The target was a Mop domain-containing protein: MTIKAINVRNQFKGVIKEIVEGEVVSEIDVQTASGIVTSVITTRSVRDLELRVGSEVIAFVKSTEVSIAKL

The starting antibody Fv, numbered sequentially along each chain, was: VH: QVHLVQSGAEVKEPGSSVTVSCKASGGSLRAYVTSWVRQAPGQGLEWMGGISVKNDSTTSAQRFQGRVTFTADESTTTVYMDLSSLRSDDTAVYYCARSVAVAEPDDSEVYWSYFFSWGQGTLVTVSS VL: EIVMTQSPATLSLSSGERATLSCRASRSVDTDLAWYQQKPGQAPRLLIYDASNRATGFSARFAGSGSGTEFTLTISSLQSEDSAIYYCQQYYSSSPLTFGQGTKVEIK

Computed backbone of the complex, before any changes:
């Protein structure tokens, strides 16, 4: 049995503004309160979840994928 | 709105097997993760495992490994739970329940989470 | 395995009172916690997800709070239809997903 449940702490509620569909992967632009968040997922997932422009979604970012730079 | 309709109650003898079905009213199995949760009489809830068609993956809680199998039929939007080697402490109501499926870049892992939709439950009684 | 412990086992209150239900996790589950309501003869019904988000169809009288190991469900003005067993559930770890043992809420 594989432990799933990686901590999903950074969530950005938004609406899909654009889908750039590729053969294997698709780029999803989500309009959120913090601006556009871009995700790359498999094109099959876009179909499986029935995602389209205007879909209400949550963009998830694992904590280990957030980088910080001091201004 | 998703309705999950389960097969009817079963009375089984020790050592036998049971299959409980869970049919969704419309939609695709691929948009959700289906779990099975049981509740013995007068007791709490116990997660048994489940299936993600999208991830082509099943998981069984450790205490049921070797005895439980989850399968799906996309053409009928139905998920099945098979529990074998039944014993009297397997007497319980068995629920199917749904979580959202999460798309990730590699789709390698299932997101197991909370259950926003539940079947009506199937009572399985194992005679002692 | 993450053990979820609920208290009290039974909460017996009068209509209109404030009910407070506790759920403690044996290890941090961050905010990966749900609450369910179950009435006799019925399936559980999702009430709270992600510790504090109320599910569609539940009154604002229901509020969830907490993070880490300590969580609370509050019913601000108890009504007769709230008589049920309430379960918490963690989904931080799927080895396995685990529920608390439940708190029964009764109206005197």
């Amino acid at each position: 049995m594989t432990i799933k449940a990686i901590n999903v702490r950074n969530q950005f509620k938004g609406v899909i503004k654009e889908i750039v569909e590729g053969e294997v992967v698709s780029e999803i632009d989500v309009q959120t309160a913090s601006g556009i968040v871009t995700s790359v997922i498999t094109t099959r997932s876009v179909r499986d979840l029935e995602l389209r422009v205007g879909s209400e979604v949550i963009a998830f970012v694992k904590s280990t994928e957030v980088s910080i730079a001091k201004l | 709105q998703v309705h999950l309709v389960q097969s009817g109650a079963e009375v089984k003898e020790p050592g036998s097997s049971v299959t409980v079905s869970c049919k969704a009213s419309g939609g695709s199995l691929r948009a959700y993760v289906t779990s099975w949760v049981r509740q013995a009489p007068g007791q709490g809830l116990e997660w048994m495992g489940g299936i993600s068609v999208k991830n082509d993956s099943t998981t069984s809680a450790q205490r049921f490994q070797g005895r439980v199998t989850f399968t799906a039929d996309e053409s009928t939007t139905t998920v099945y739970m098979d529990l074998s080697s039944l014993r009297s402490d397997d007497t319980a109501v068995y629920y199917c329940a749904r979580s959202v499926a999460v798309a990730e870049p590699d789709d390698s892992e299932v997101y197991w989470s909370y259950f926003f939709s539940w079947g009506q439950g199937t009572l399985v009684t194992v005679s002692s | 395995e993450i053990v979820m412990t609920q208290s009290p086992a039974t909460l017996s209150l009068s209509s209109g009172e404030r009910a407070t239900l506790s759920c403690r996790a044996s290890r941090s589950v961050d905010t990966d916690l749900a609450w369910y309501q179950q009435k006799p003869g019925q399936a559980p019904r999702l009430l709270i997800y992600d510790a504090s988000n109320r599910a569609t169809g539940f009154s604002a009288r229901f509020a969830g709070s907490g993070s880490g190991t300590e969580f609370t469900l509050t019913i601000s003005s108890l009504q007769s239809e709230d008589s049920a067993i309430y379960y918490c559930q963690q989904y931080y770890s799927s080895s396995p997903l685990t529920f608390g043992q439940g708190t029964k809420v009764e109206i005197k």

All structures and effects of sequence changes were inferred from computational predictions, not measured.

The first mutant carried light-chain Ser93Asn in CDR-L3. The starting design, its parent, had no reliable placement on the target, so the serine had no assignable contacts. Honestly, the prediction looked like a wash. The mutant could not be placed either, and the change was dropped.

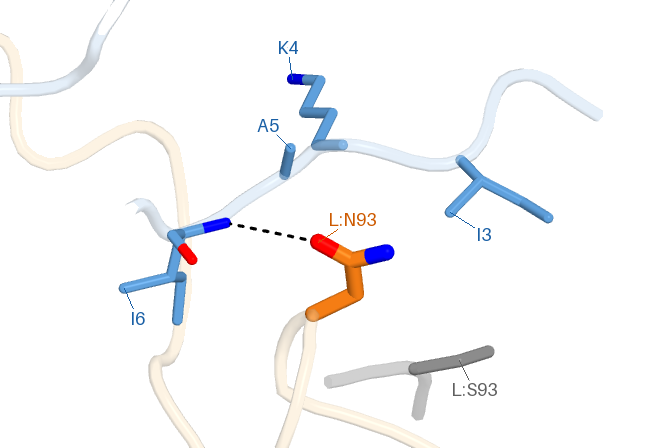
Light-chain Ser93Asn with target Ile3, Lys4, Ala5 and Ile6 (old side chain gray, new orange, target blue). These views use one predicted model apiece and draw its polar contacts as dashes; the discussion ignores those that don't recur across predictions.

Light-chain Asp50Tyr/Ser94His put aromatic rings into CDR-L2 and CDR-L3, again at positions without defined partners. The pair was predicted to leave the binder about as potent as the parent. Tyr50 lay against target Gln11 and Phe60, while His94 found no lasting contact. That small patch was apparently insufficient, and the parent stayed.

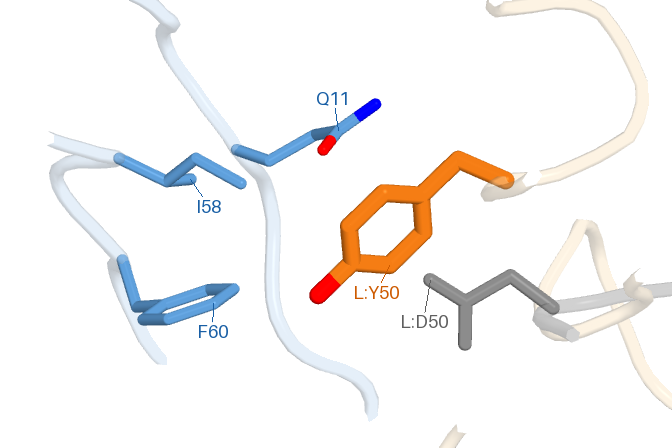
Light-chain Asp50Tyr with target Gln11, Ile58 and Phe60.

Heavy-chain Lys54Arg in CDR-H2 came with light-chain Asp30Trp/Asn53Glu/Ser93Asn, one change in each light-chain CDR of the still unplaced parent. This mutant was modelled to associate more readily and became the parent. Heavy-chain Arg54 engaged a target helix, hydrogen-bonding to Ser45, forming a salt bridge with Asp48 and resting against Leu49. Light-chain Trp30 met target Arg9, Glu53 paired with target Lys13, and Asn93 had no stable partner. Arginine's long stem and charged tip plausibly suited the partly greasy, partly acidic helix, but no single change could be credited.

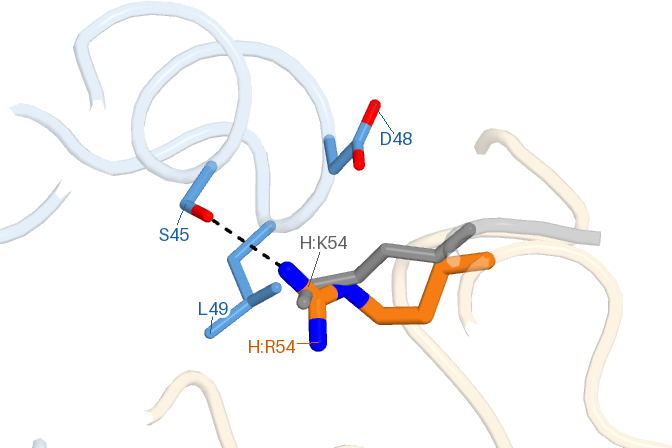
Heavy-chain Lys54Arg with target Ser45, Asp48 and Leu49.

Heavy-chain Ala103Arg/Pro105Lys altered CDR-H3, where the alanine touched target Leu49 and the proline grazed target Val40 and Ile41. All told, the mutant was predicted to bind far more weakly and was discarded. It lost any dependable pose, probably because long, charged side chains fitted poorly against this hydrophobic patch.

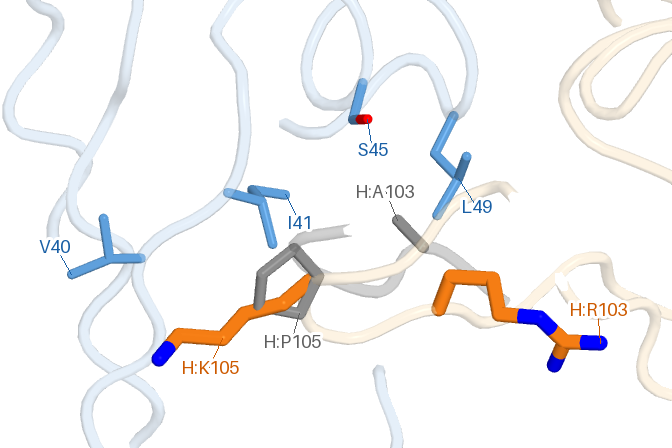
Heavy-chain Ala103Arg/Pro105Lys laid onto the parent's pose, with target Val40, Ile41, Ser45 and Leu49.

Light-chain Trp30Gly/Tyr92Phe changed residues lying against target Arg9 and Ala5, respectively. The computed result looked like a draw, and the parent was retained. Gly30 lost contact, and Phe92 met target Val8 in a shifted pose. Heavy-chain Glu104 and Tyr111 took over target Arg9, which may have offset the missing tryptophan.

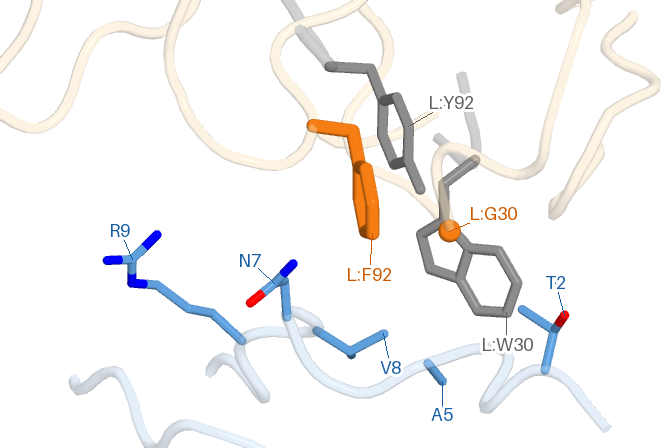
Light-chain Trp30Gly/Tyr92Phe with target Thr2, Ala5, Asn7, Val8 and Arg9.

Heavy-chain Ala101Val/Tyr111Lys replaced a CDR-H3 alanine that brushed target Leu49 and a tyrosine that leaned on target Val8. In the prediction, these changes rendered the binder far less potent, and they were dropped. No reliable pose remained. Crowding by valine or the exchange of a ring for a charge could have been responsible.

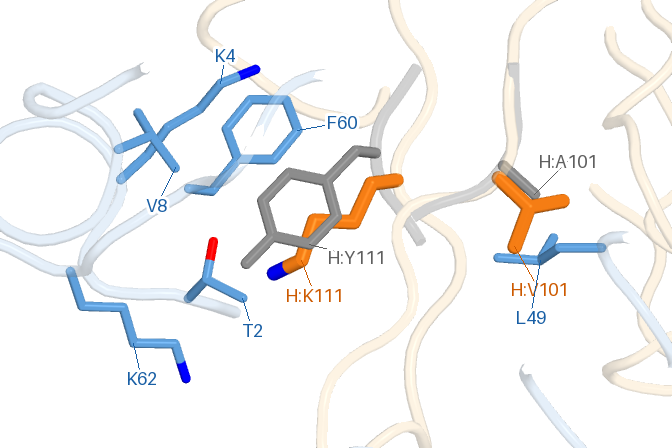
Heavy-chain Ala101Val/Tyr111Lys with target residues including Val8, Leu49 and Phe60.

Heavy-chain Pro105Leu was paired with light-chain Ser95Leu. The proline only skimmed target Val40 and Ile41, and the serine had no regular partner. The mutant was expected to associate more readily and became the parent. The pose shifted, with heavy-chain Leu105 and Ala103 settling against target Ile41 and heavy-chain Tyr111 moving from target Val8 to Phe60. Light-chain Leu95 made no persistent contact, so better coverage of the hydrophobic strand seemed the likelier reason, though the changes were not separated.

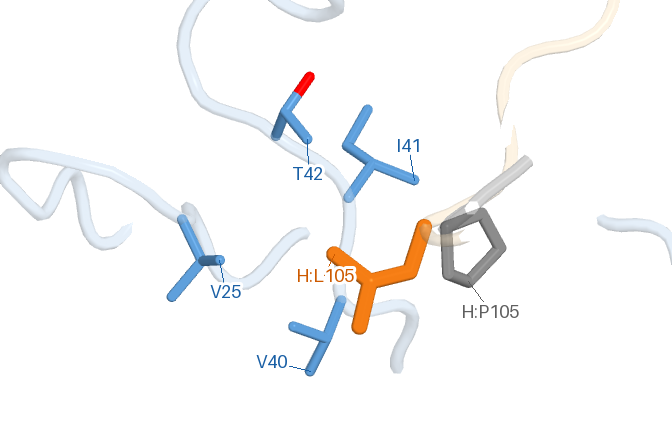
Heavy-chain Pro105Leu with target Val25, Val40, Ile41 and Thr42.

Heavy-chain Arg54Tyr and light-chain Tyr92Leu replaced the arginine on the target helix and a tyrosine grazing target Ala5. Overall, predicted binding was weaker, and the parent stayed. Tyr54 still hydrogen-bonded to target Ser45 but gave up target Asp48 and Leu49, and Leu92 touched nothing consistently. Heavy-chain Asp107 also lost its bond to target Ser45, suggesting a looser hold on the helix.

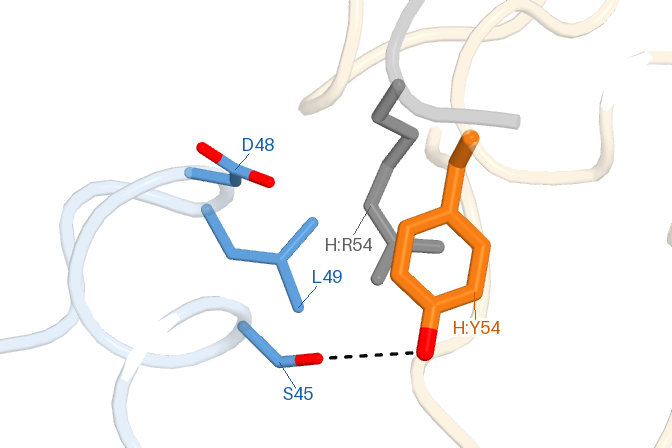
Heavy-chain Arg54Tyr with target Ser45, Asp48 and Leu49.

Heavy-chain Arg54Gly/Tyr111Trp changed the same arginine and enlarged the ring on target Phe60. Frankly, the prediction looked like a step backward, and the mutant was set aside. In a shifted pose, Trp111 spread across target Ile6, Val8 and Phe60, but Gly54 held nothing. The extra aromatic packing apparently did not make up for the lost helix contacts.

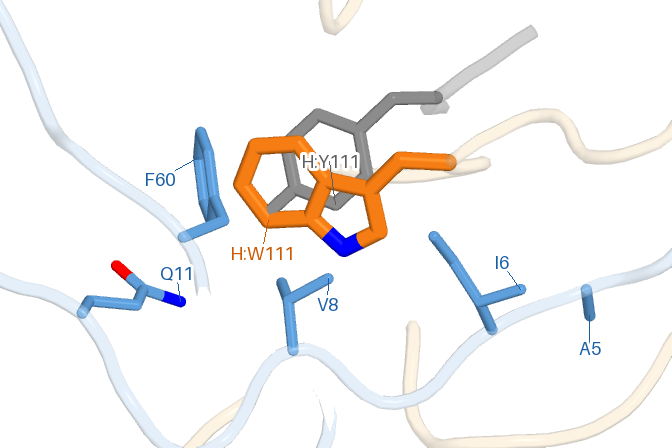
Heavy-chain Tyr111Trp with target Ala5, Ile6, Val8, Gln11 and Phe60.

Heavy-chain Trp112Tyr came with light-chain Asp32Ser. The CDR-H3 tryptophan had no stable contact, and the CDR-L1 aspartate just reached target Gln11. The pair was predicted to make the binder more potent and was carried forward. Tyr112 rested on target Ile3 and formed backbone hydrogen bonds with target Lys4 and Ile6, while Ser32 brushed target Ile6. Heavy-chain Ser108 gained a backbone bond to target Thr2, and heavy-chain Glu109 a salt bridge to target Lys4. The smaller ring may have let CDR-H3 pair with the target's N-terminal strand, although the light-chain change could have contributed.

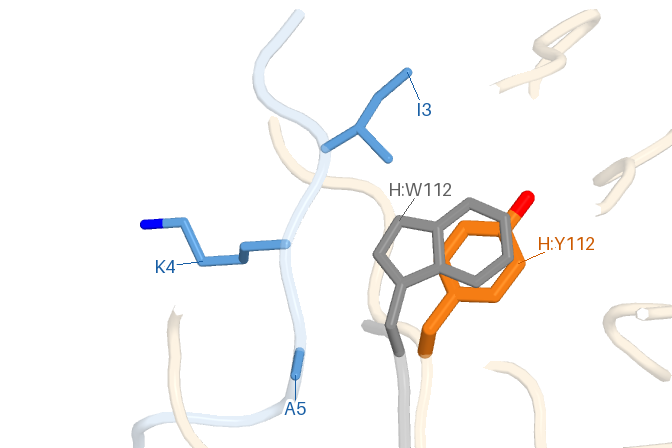
Heavy-chain Trp112Tyr with target Ile3, Lys4 and Ala5.

Heavy-chain Tyr111Asp and light-chain Asn93Asp placed acids beside that strand. In this parent, Tyr111 covered target Lys4 and Ile6, while Asn93 bonded to the backbone of target Ala5 and Ile6 and to target Asn7. The mutant was modelled to associate far less readily and was rejected. Asp111 kept only target Ile6, and Asp93 lost the hydrogen bonds. Carboxylates are costly to bury and cannot donate hydrogen bonds as an amide does, which may explain the decline.

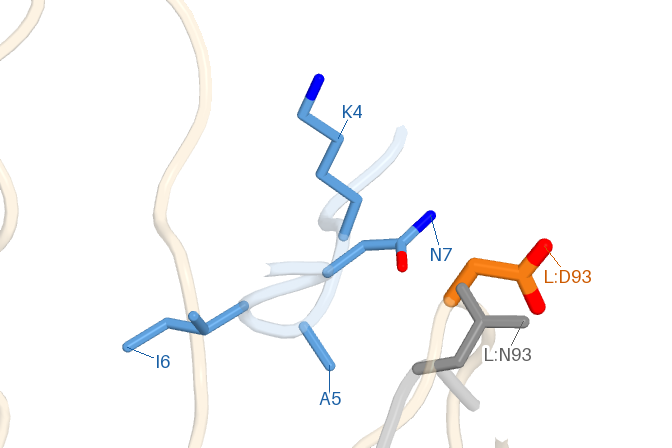
Light-chain Asn93Asp with target Lys4, Ala5, Ile6 and Asn7.

Heavy-chain Val102Ile lengthened a CDR-H3 side chain touching target Phe60. All told, computed binding was about the same, and valine stayed. Ile102 kept that contact and also reached target Ile6, as did light-chain Tyr91. Valine probably already supplied the packing that mattered.

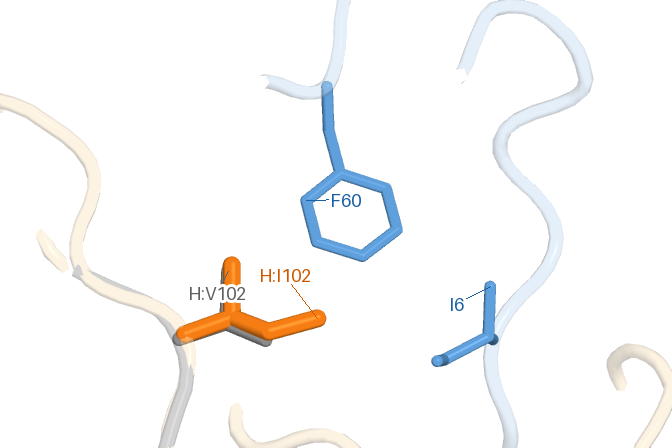
Heavy-chain Val102Ile with target Ile6 and Phe60.

Heavy-chain Arg54Lys/Tyr112Asn restored the original lysine at the target helix and replaced the tyrosine engaging target Ile3, Lys4 and Ile6. The prediction looked like a setback, and neither change was kept. Lys54 preserved the contacts with target Ser45, Asp48 and Leu49. Asn112 bonded to target Ile6 and Asn7 but lost target Ile3 and Lys4, making the missing ring the more plausible cause.

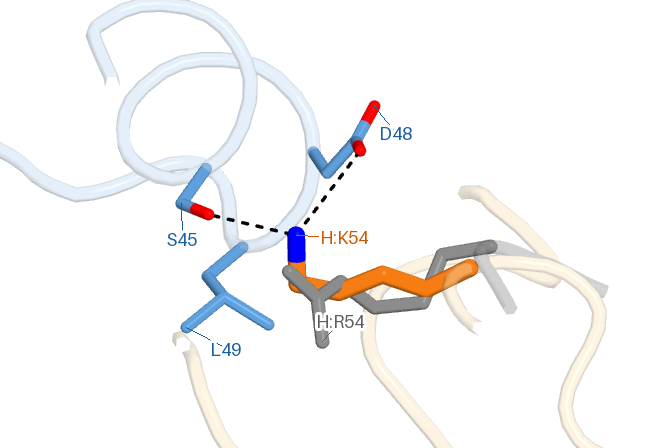
Heavy-chain Arg54Lys with target Ser45, Asp48 and Leu49.

Heavy-chain Arg54Gln/Ser108Asp changed the partner of target Asp48 and the serine bonded to the backbone of target Thr2. These changes were expected to render the binder far less potent and were dropped. Gln54 only grazed target Ser45, Asp108 made no lasting contact, and heavy-chain Arg30 sat near the like charge of target Arg44. The hold on both helix and strand seemed to have slipped.

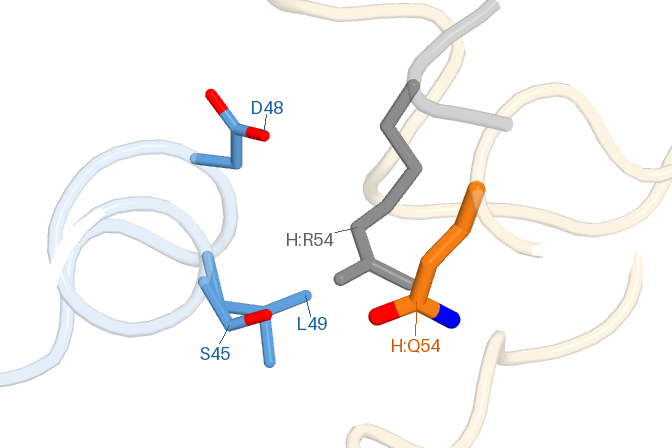
Heavy-chain Arg54Gln with target Ser45, Asp48 and Leu49.

Heavy-chain Glu109Asn replaced a CDR-H3 glutamate that formed salt bridges with target Lys4 and Lys62. The mutant was predicted to associate more readily and became the parent. Asn109 hydrogen-bonded to target Lys4 and nestled against it. The gain belonged to this change alone, though the contacts did not fully explain it. Exposed salt bridges often contribute little, and a shorter, neutral amide may have fitted the strand better.

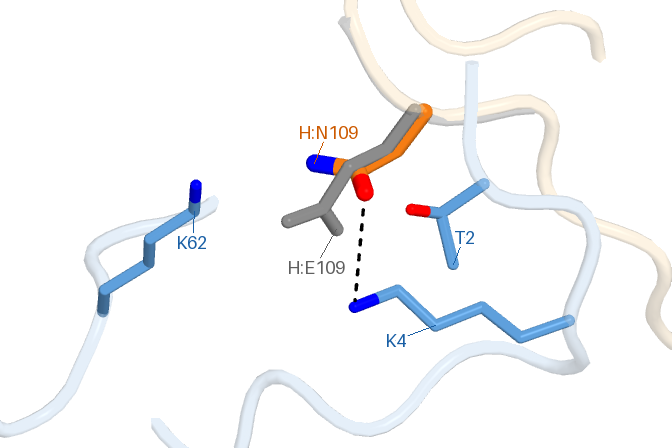
Heavy-chain Glu109Asn with target Thr2, Lys4 and Lys62.

Heavy-chain Arg54Ser/Ser113Trp shortened the side chain on the target helix and enlarged one touching target Ile6. On balance, modelled binding was far weaker, and the parent stayed. Trp113 reached target Ile6 and Ile58, but Ser54 scarcely met target Asp48, and heavy-chain Asn109 lost target Lys4. The bulky ring may have disturbed the loop while the helix lost its anchor.

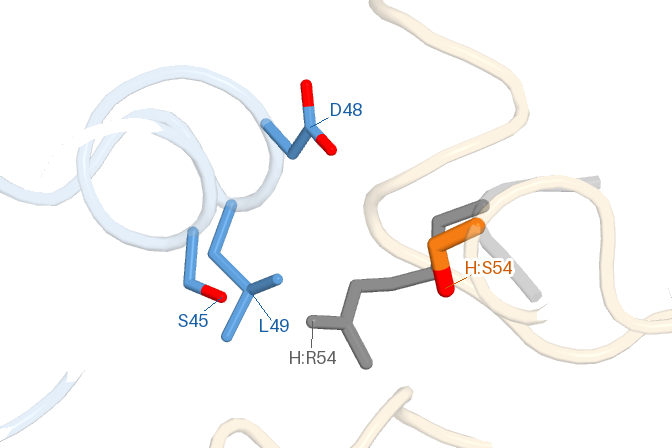
Heavy-chain Arg54Ser with target Ser45, Asp48 and Leu49.

Heavy-chain Ser108Arg and light-chain Ser94Val replaced serines that bonded to the backbone of target Thr2 and brushed target Ala5, respectively. Honestly, the computed result looked like a step backward, and the mutant was dropped. Both new residues kept the old contacts, which therefore did not explain the outcome.

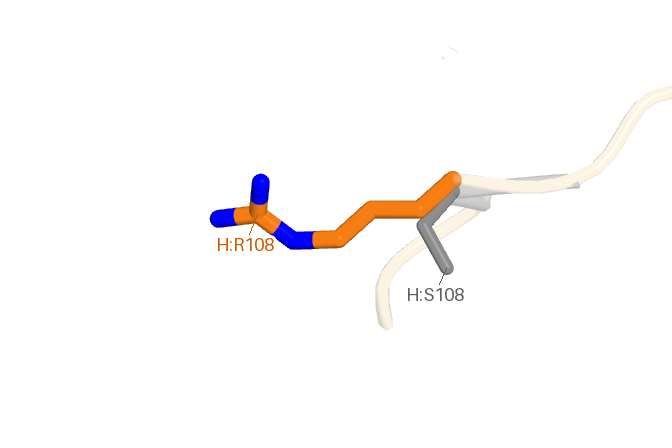
Heavy-chain Ser108Arg, with no target residue close enough to be drawn.

Heavy-chain Arg54Asn/Ser108Asn/Val110Ile was combined with light-chain Asn93Asp. Heavy-chain Arg54 held the target helix, heavy-chain Ser108 and Val110 lay along target Met1 to Lys4, and light-chain Asn93 along target Ala5 to Asn7. The set was predicted to leave the binder far less potent and was rejected. Asn108 lost contact, and the other new residues made only glancing ones. Strand pairing and helix contacts apparently weakened together, with no single change identifiable as the cause.

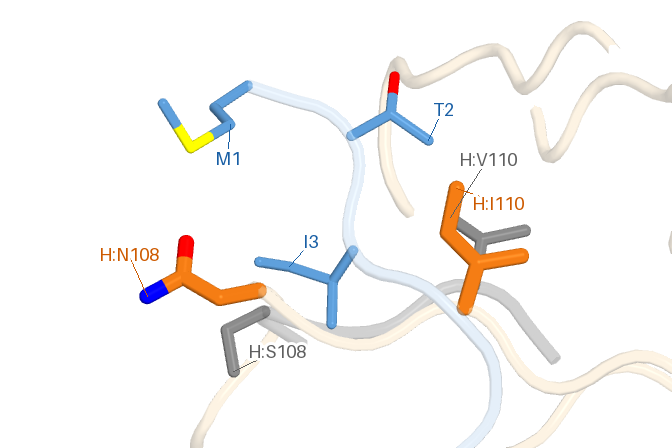
Heavy-chain Ser108Asn/Val110Ile with target Met1, Thr2 and Ile3.

The best design overall was the Glu109Asn mutant, carrying heavy-chain Lys54Arg/Pro105Leu/Glu109Asn/Trp112Tyr and light-chain Asp30Trp/Asp32Ser/Asn53Glu/Ser93Asn/Ser95Leu. It had a confidently modelled interface and was predicted to bind far better than the starting design.

Its sequence was: VH: QVHLVQSGAEVKEPGSSVTVSCKASGGSLRAYVTSWVRQAPGQGLEWMGGISVRNDSTTSAQRFQGRVTFTADESTTTVYMDLSSLRSDDTAVYYCARSVAVAELDDSNVYYSYFFSWGQGTLVTVSS VL: EIVMTQSPATLSLSSGERATLSCRASRSVWTSLAWYQQKPGQAPRLLIYDASERATGFSARFAGSGSGTEFTLTISSLQSEDSAIYYCQQYYNSLPLTFGQGTKVEIK

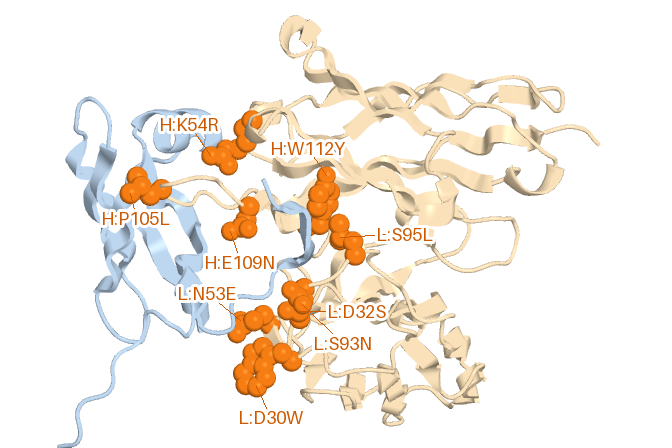
The final complex, with the target pale blue, the binder pale orange and side chains that differ from the start as orange spheres.

The predictions favored a binder that paired with the target's N-terminal strand, using the backbones of heavy-chain Ser108, Val110 and Tyr112 and light-chain Asn93. The preferred side chains there were a neutral amide at heavy-chain 109 and, less certainly, an amide at light-chain 93 and tyrosines at heavy-chain 111 and 112. Light-chain Leu95 also ended up against this strand.

On the target helix, they favored a long, positive side chain at heavy-chain 54, reaching target Ser45, Asp48 and Leu49. Every mutant that replaced the arginine fared worse, although each carried other changes. Small or medium nonpolar residues at heavy-chain 101, 102, 103 and 105 suited target Val40, Ile41, Leu49 and Phe60, whereas light-chain Trp30 appeared dispensable in the earlier pose where it was tested.

The predictions disfavored mutants that put charges on that hydrophobic patch or at heavy-chain 111, placed aspartate at light-chain 93, or replaced heavy-chain Ser108. Extra tryptophan packing in CDR-H3 did not rescue predicted binding when heavy-chain 54 let go of the helix.